Mutating an antibody Fv against CheW

The target was the purine-binding chemotaxis protein CheW from unclassified Synechococcales, or possibly one domain of it: MAQTPIVESEYLSQLTDIDATLQGERYLGCHLVPNLTVALSVQKITEVLTIPTAAVTPIPRMSPWVMGVYNWRGEVLWVVDLGHLLGLTPWYQQTTSASFHNMLIARTEDATSSTKMGQKMIGLAVGQVQDIETLDPKTKQPASKSIASPELAPFLRGYWLRESGDLLACLDVDAVFSMIAK

The starting Fv, with VH and VL each numbered sequentially, was: VH: QVQLQESGPGLVKPSETLSLTCTVSGGSLEDHLLSWIRQPPGKGLEWIGYIFNEDPTKYNPSLKSRVTISVDTAKNQFSLNLNSVTAADTAVYYCARKNANLINPNSPENRLRVWGQGTPVTVSS VL: DIVMTQSPLSLPVTPGEPASMSCRSSQSLLNSYGNNDLDWYLQKPGQSPQLLIYLASNRFSGVSDRFSGSGSGTNFTLKISRVEAEDVGVYYCMQGLTLPFTFGPGTKVDIK

Here is the predicted structure of the unmutated complex.
Amino acid sequence: MAQTPIVESEYLSQLTDIDATLQGERYLGCHLVPNLTVALSVQKITEVLTIPTAAVTPIPRMSPWVMGVYNWRGEVLWVVDLGHLLGLTPWYQQTTSASFHNMLIARTEDATSSTKMGQKMIGLAVGQVQDIETLDPKTKQPASKSIASPELAPFLRGYWLRESGDLLACLDVDAVFSMIAK
Amino acid sequence: QVQLQESGPGLVKPSETLSLTCTVSGGSLEDHLLSWIRQPPGKGLEWIGYIFNEDPTKYNPSLKSRVTISVDTAKNQFSLNLNSVTAADTAVYYCARKNANLINPNSPENRLRVWGQGTPVTVSS
Amino acid sequence: DIVMTQSPLSLPVTPGEPASMSCRSSQSLLNSYGNNDLDWYLQKPGQSPQLLIYLASNRFSGVSDRFSGSGSGTNFTLKISRVEAEDVGVYYCMQGLTLPFTFGPGTKVDIK
């Protein structure tokens, strides 16, 4: 939405003592499948990478949505097909070639949300990554079952209505970590 | 089956406020784009605006300075107020609604498929 | 604002014969999901508009398979394979991509 944190204008400078931190927070949009876009708080994302499929080493006898492990800065990072984890079409069943993956390195500071693999970081494979938007968390509406399927709703913190009438879902990254920890 | 029905006065004097109400039966207001559309005599359709949950209401820029759409959840109704009307505001007024959902953008429920019968409004002195 | 145009504005038809009408938008209606956000409505005499075709080519439930929609980007076509008397009315296209949502001027279909 806004290109700057606070639009510097004579009108805005004349408003009461509105703190710059009230303008909104930054979110990264991405597709999980062609028909679904979600937003993640930038504060929950350490890094955004494009990696070759061959760089992910499959690990046998894991949940179907676990893609394997990736060597990130000398450390083992688990990689998960986020859409598949949420009950959507797996990456290997989509129509696009998957020689590369977009990967969000997500983090949690909540020890109870840590994965059972002991990591506070995980690689989330996603579809096309979109621009960063500034969104006001106070204008986010609660998700209901009429807006999201029962499988998806537990992983959402709410949604925003874009001017076009499209809904933009806010992903609950900590809920994703909790699901993985099972 | 969801049904929509417009109601309000059929005759409004110039410079006054046109007020219409849409009553929704057989369904809820929540999580739907609740819309108003109008059709001047012998002419095409013009989208007026919609209201969705607690989001800021959206209006056609051509009418934005004069129009208000609001919801009365206790009566399961939503309303249109159009200020300072002129003869150009003479039209049949329709309410309509559509769902919003995140997963199935190809669903016909996400289109304007449920319309009221329309209510004619004449602006005349 | 996206301007919608339709041609012809008046379309006299003979029952049993095919009919075709077009809709053009001032900019592409392709959305981020890869769909064209273009819906077709029929307004029969004395009635409210009713949905026929959504997202350019999908027939709404209960709509006869005599109706078909096609096109992409800025050019769209509605076809009726065999016109019947009940098809009389005004056909509107509508774009739902960008506010304000806008309708075409309509194609009035009448029996000759």

Every structure and binding effect described here was computed, and none was measured.

We begin in CDR-H1, with VH Asp31 to Leu. Predicted binding to CheW moved in neither direction to speak of, so the starting design remained the parent, meaning the best design so far. The aspartate had hydrogen-bonded to target Ser144 and Ser146 and rested against Ile147. Leucine, whose side chain cannot make such bonds, simply lay against Ser146 and Ile147. Perhaps nonpolar contact, or shedding the charge, made up for the lost bonds.

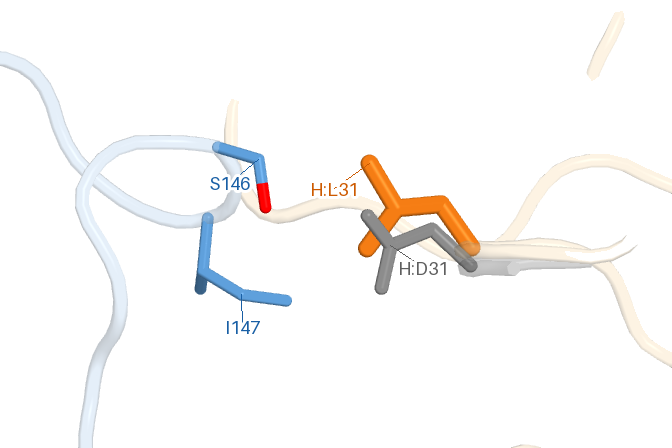
VH Asp31 to Leu, with the old binder laid onto the new pose, the old side chain gray, the new one orange, and target Ser146 and Ile147 blue. Only one of the repeated predictions is pictured each time, with dashes for its possible hydrogen bonds; the description keeps to bonds found in a majority of the models.

Next came VH Ala100 to Trp, in CDR-H3. With this mutation made, the parent was predicted to be the better binder. The alanine methyl had sat against target Leu167, whereas the tryptophan design could not be placed reliably on CheW. A reasonable inference was that the site had no room for a large double ring.

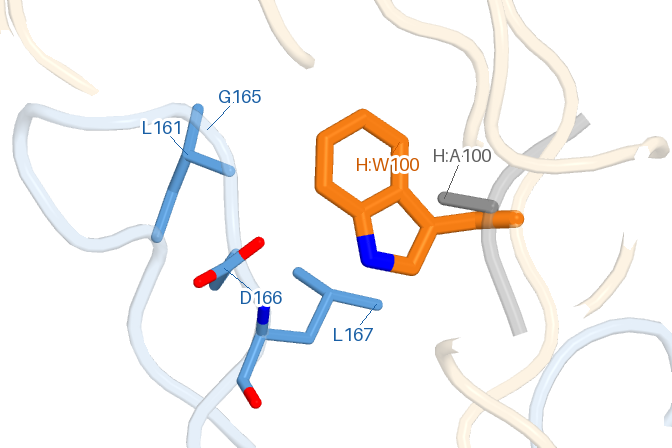
VH Ala100 to Trp, with target Leu161, Gly165, Asp166 and Leu167.

In the same loop, VH Leu102 to Tyr gave a design expected to associate with CheW less readily than the parent. The leucine had nestled among target Ile147, Ala148, Leu167 and Ala169, its backbone hydrogen-bonded to that of Ile147. No dependable binding geometry emerged for tyrosine, whose longer, rigid side chain and polar tip may have fitted this greasy patch poorly.

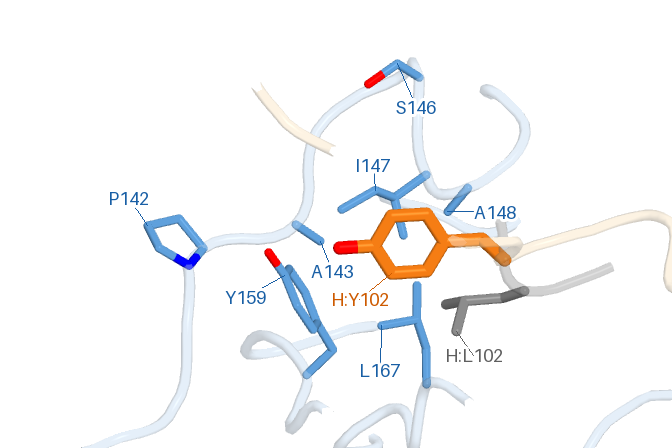
VH Leu102 to Tyr, laid onto the parent's pose, with target residues including Ile147, Ala148, Tyr159 and Leu167.

Over in CDR-H2, VH Asn53 to Thr sent predicted binding downward. The asparagine had made a hydrogen bond to target Tyr159. Threonine is polar too, but shorter and branched, so it may have been unable to reach that partner. Its design had no trustworthy placement in which to check the idea.

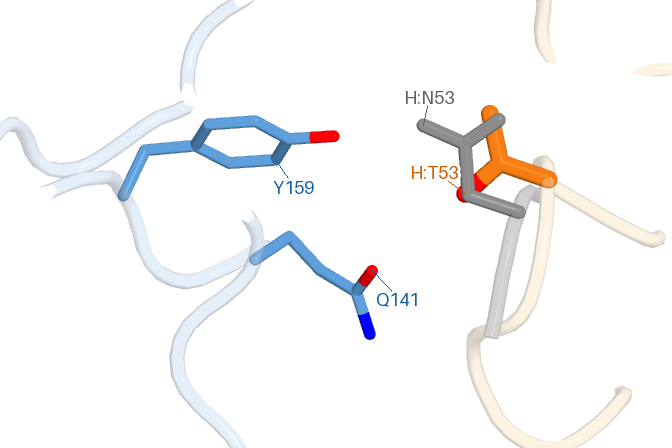
VH Asn53 to Thr, with target Gln141 and Tyr159.

One residue back, VH Phe52 to Met left the parent as the better binder in the computation. The phenyl ring had lain against target Tyr159, Leu161 and Leu167, a hydrophobic surface presented by strands. How the methionine design sat was uncertain, but a flexible chain was plausibly a poor substitute for a flat ring.

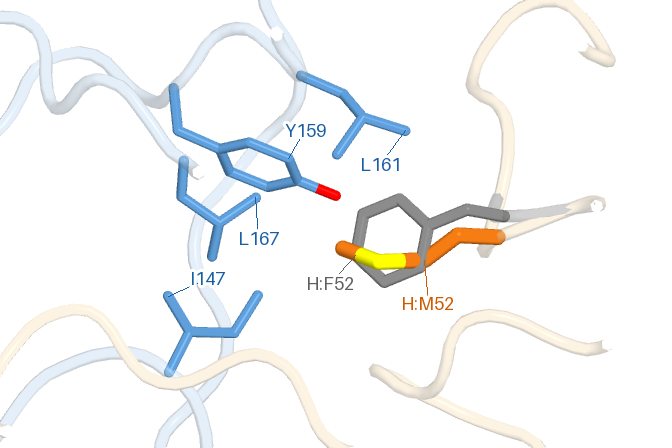
VH Phe52 to Met, with target Ile147, Tyr159, Leu161 and Leu167.

Back in CDR-H1, the design carrying VH Asp31 to Asn was predicted to associate with CheW more readily than the parent, and it became the new parent. Asparagine kept the hydrogen bond to target Ser146 and the contact with Ile147, while letting go of Ser144. The contacts alone did not explain the gain. Taken with the leucine result, it suggested that removing the charge paid off provided the bond to Ser146 survived.

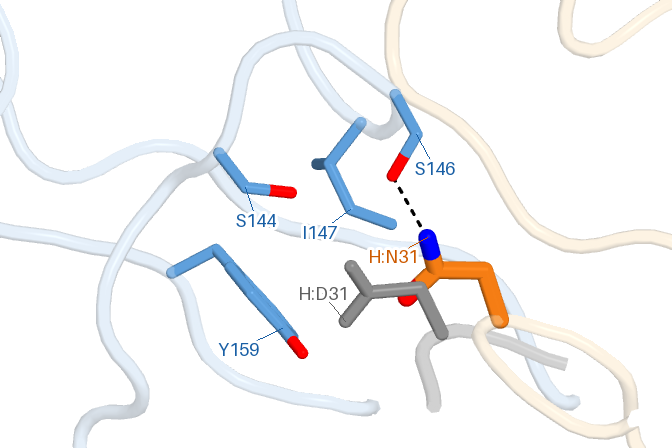
VH Asp31 to Asn, with target Ser144, Ser146, Ile147 and Tyr159.

Turning to CDR-L3, VL Leu99 to Val moved predicted binding upward, and it was carried forward alongside VH Asn31. Leucine had leaned on target Glu163. Valine did too, and a backbone hydrogen bond now joined the two residues. Elsewhere, VL Tyr33 gained a hydrogen bond to the backbone of target Leu167, and VL Phe101 met Glu163. The shorter side chain may have let VL settle closer. That apparently outweighed a possible cost, since VL Asp37 now sat near target Asp166, negative beside negative.

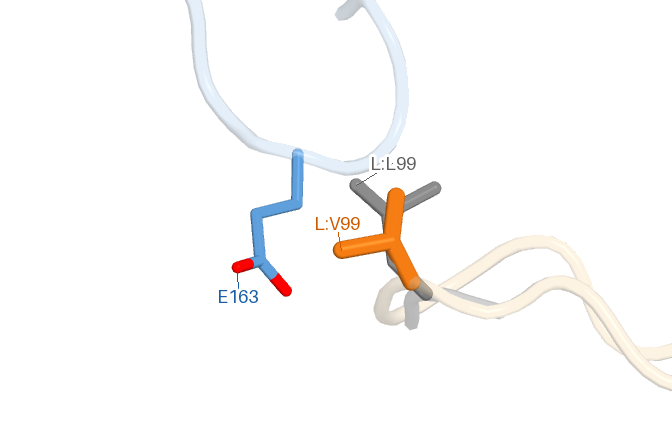
VL Leu99 to Val, with target Glu163.

When VH Glu54 to Leu was made in CDR-H2, the parent was computed to be the better binder. The glutamate had only grazed target Gln141, and leucine found no lasting partner. Its neighbours lost contacts as well: VH Phe52 with target Leu167, and VH Asp55 with Gln141. A hydrophobic group at this probably exposed edge may have shifted the loop.

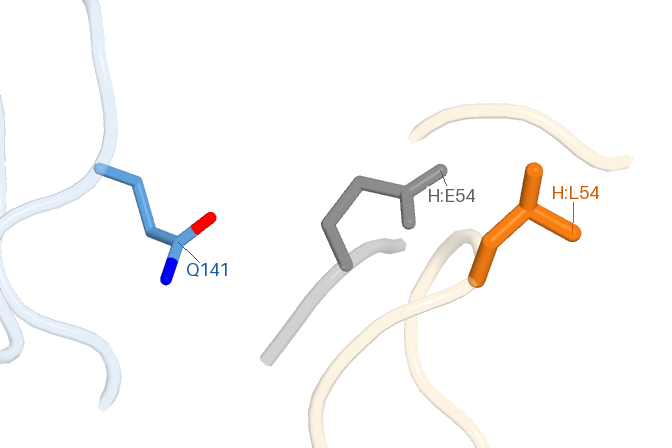
VH Glu54 to Leu, with target Gln141.

Also in CDR-H2, VH Phe52 to Leu produced a design predicted to associate far less readily than the parent. The ring had still been covering target Tyr159, Leu161 and Leu167, and without it no convincing arrangement of the complex was found. Methionine and leucine had now both fallen short, which implied that hydrophobicity was not enough and that the broad aromatic face mattered.

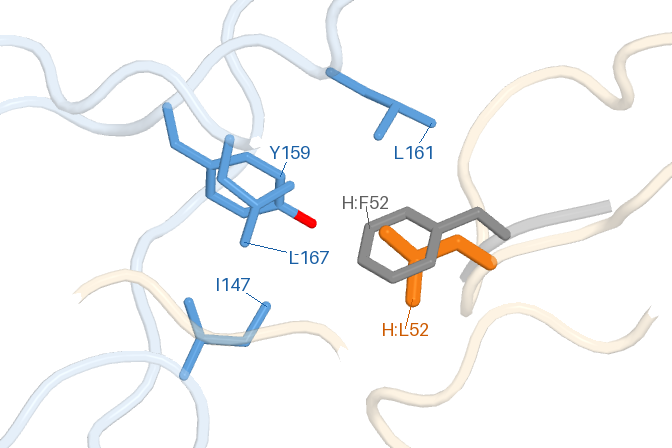
VH Phe52 to Leu, with target Ile147, Tyr159, Leu161 and Leu167.

With VL Thr98 to Gly, in CDR-L3, predicted binding stayed about level, and the parent was retained. Threonine and glycine alike just brushed target Glu163. VL Phe101 lost its contact with that glutamate at no evident cost. The threonine side chain seemed to contribute little.

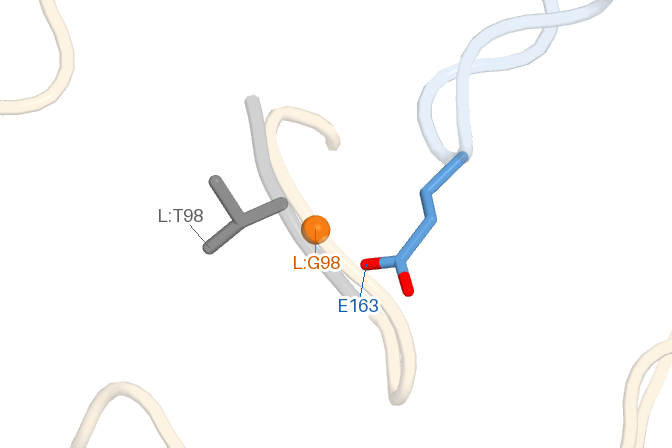
VL Thr98 to Gly, with target Glu163.

Making VH Glu54 to Asp in CDR-H2 gave a design that roughly matched the parent as a predicted binder, and it was not carried forward. The shorter acid skimmed target Gln141 much as the longer one had, although VH Leu102 no longer rested against target Ile147. Set beside the leucine at position 54, this suggested that polar or acidic character mattered more than length.

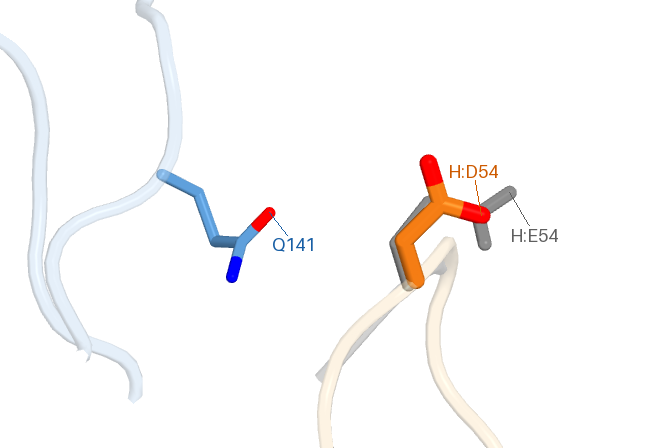
VH Glu54 to Asp, with target Gln141.

In CDR-H3, VH Leu102 to Asn yielded a design expected to engage CheW less readily than the parent. Leucine had touched target Ile147, Ala148, Leu167 and Ala169, but asparagine reached only Leu167, and VH Asp55 also parted from target Gln141. An amide is close to leucine in size but costly to bury without polar partners. Together with the tyrosine result, this pointed to a site suited to a medium-sized aliphatic group.

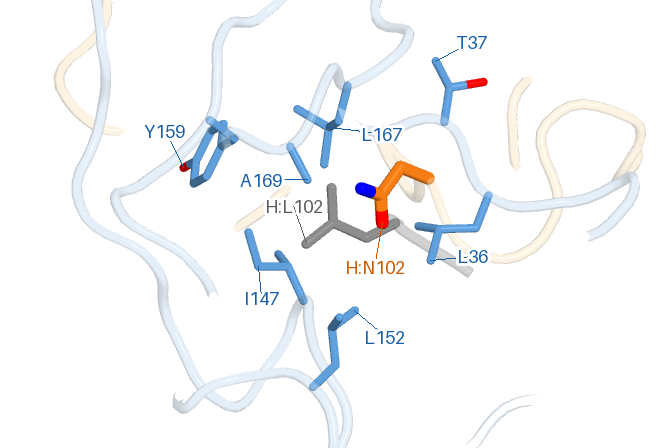
VH Leu102 to Asn, with target residues including Ile147, Leu152, Leu167 and Ala169.

For VL Thr98 to Leu, in CDR-L3, the direction of predicted binding was downward. Threonine's glancing contact with target Glu163 gave way to no stable contact at all. That hardly explained the decline, given that glycine had been tolerated. Hydrophobic bulk with nothing to bury it against may have been the problem.

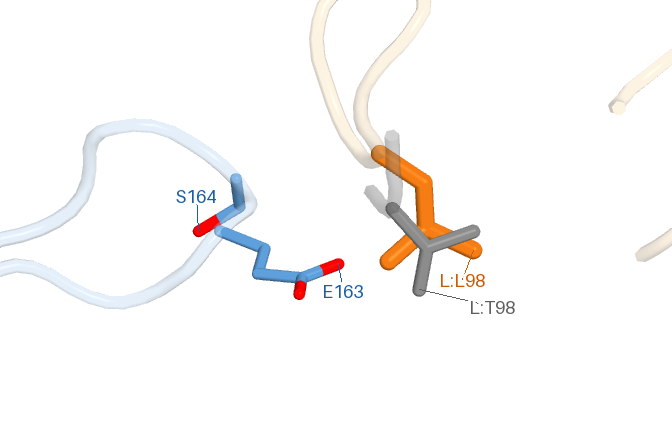
VL Thr98 to Leu, with target Glu163 and Ser164.

Further along that loop, with VL Phe101 to Trp, the parent was predicted to be outperformed as a binder, and the new design took its place. Phenylalanine had rested against target Glu163 and Ser164. Tryptophan instead hydrogen-bonded to the backbone of Glu163, presumably through the ring NH that phenylalanine lacks. Across the interface, VH Leu102 recovered its backbone bond with target Ile147, which had lapsed since the start, but lost touch with Ala148, and VH Phe52 moved off target Leu167. The gain probably reflected these hydrogen bonds outweighing the lost packing.

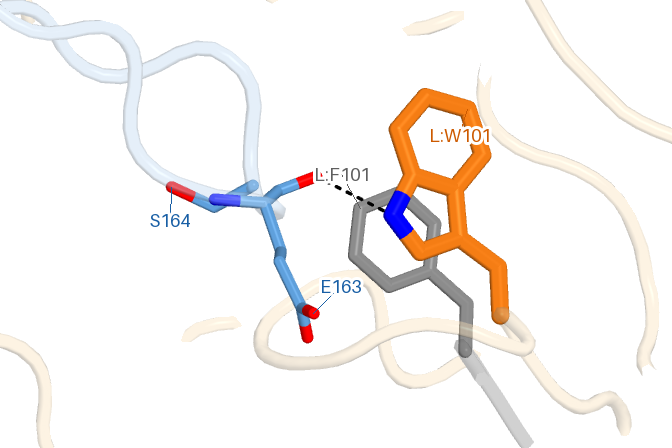
VL Phe101 to Trp, with target Glu163 and Ser164.

Still in CDR-L3, the design with VL Val99 to Lys was modelled as associating less readily than the parent, so valine stayed. Lysine kept both the backbone hydrogen bond and the contact with target Glu163, but no salt bridge appeared despite the opposite charges. VH Tyr50 stopped packing against Glu163, and VH Leu102 lost its backbone bond with target Ile147. Meanwhile VH Phe52 regained target Leu167, and VH Leu102 regained Ala148. Since leucine and lysine both trailed valine, a compact side chain here seemed to help seat the whole Fv.

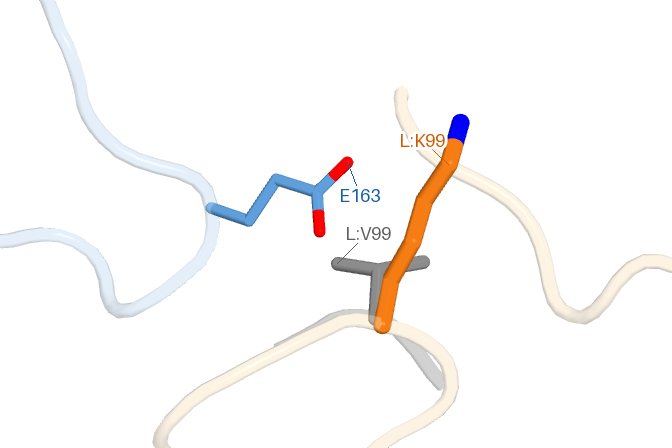
VL Val99 to Lys, with target Glu163.

The best design overall therefore combined VH Asp31 to Asn, VL Leu99 to Val and VL Phe101 to Trp. It was predicted to bind far better than the start, with moderate confidence in the modelled interface.

Its sequence was: VH: QVQLQESGPGLVKPSETLSLTCTVSGGSLENHLLSWIRQPPGKGLEWIGYIFNEDPTKYNPSLKSRVTISVDTAKNQFSLNLNSVTAADTAVYYCARKNANLINPNSPENRLRVWGQGTPVTVSS VL: DIVMTQSPLSLPVTPGEPASMSCRSSQSLLNSYGNNDLDWYLQKPGQSPQLLIYLASNRFSGVSDRFSGSGSGTNFTLKISRVEAEDVGVYYCMQGLTVPWTFGPGTKVDIK

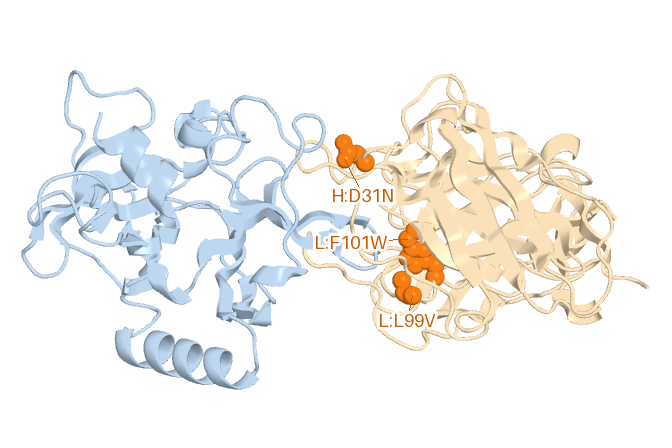
The whole final complex, with CheW pale blue, the Fv pale orange, and the side chains of VH Asn31, VL Val99 and VL Trp101 as orange spheres.

So what did CheW want from a binder? The predictions favored a closely fitted hydrophobic centre: an aromatic ring at VH 52 against target Tyr159 and Leu161, a small residue at VH 100 against Leu167, and leucine at VH 102 among Ile147, Leu152, Leu167 and Ala169. Around it they favored polar residues, with a neutral amide at VH 31 bonding to target Ser146, asparagine at VH 53 and an acid at VH 54.

From VL, they favored hydrogen bonds involving backbone, with compact Val99 and the donor ring of Trp101 at target Glu163, Leu97 at target Ser164, and Tyr33 at target Leu167. They argued against giving up the ring at VH 52, putting large aromatics at VH 100 or 102, making VH 102 polar, lengthening VL 99, or placing leucine at the edge positions VH 54 and VL 98.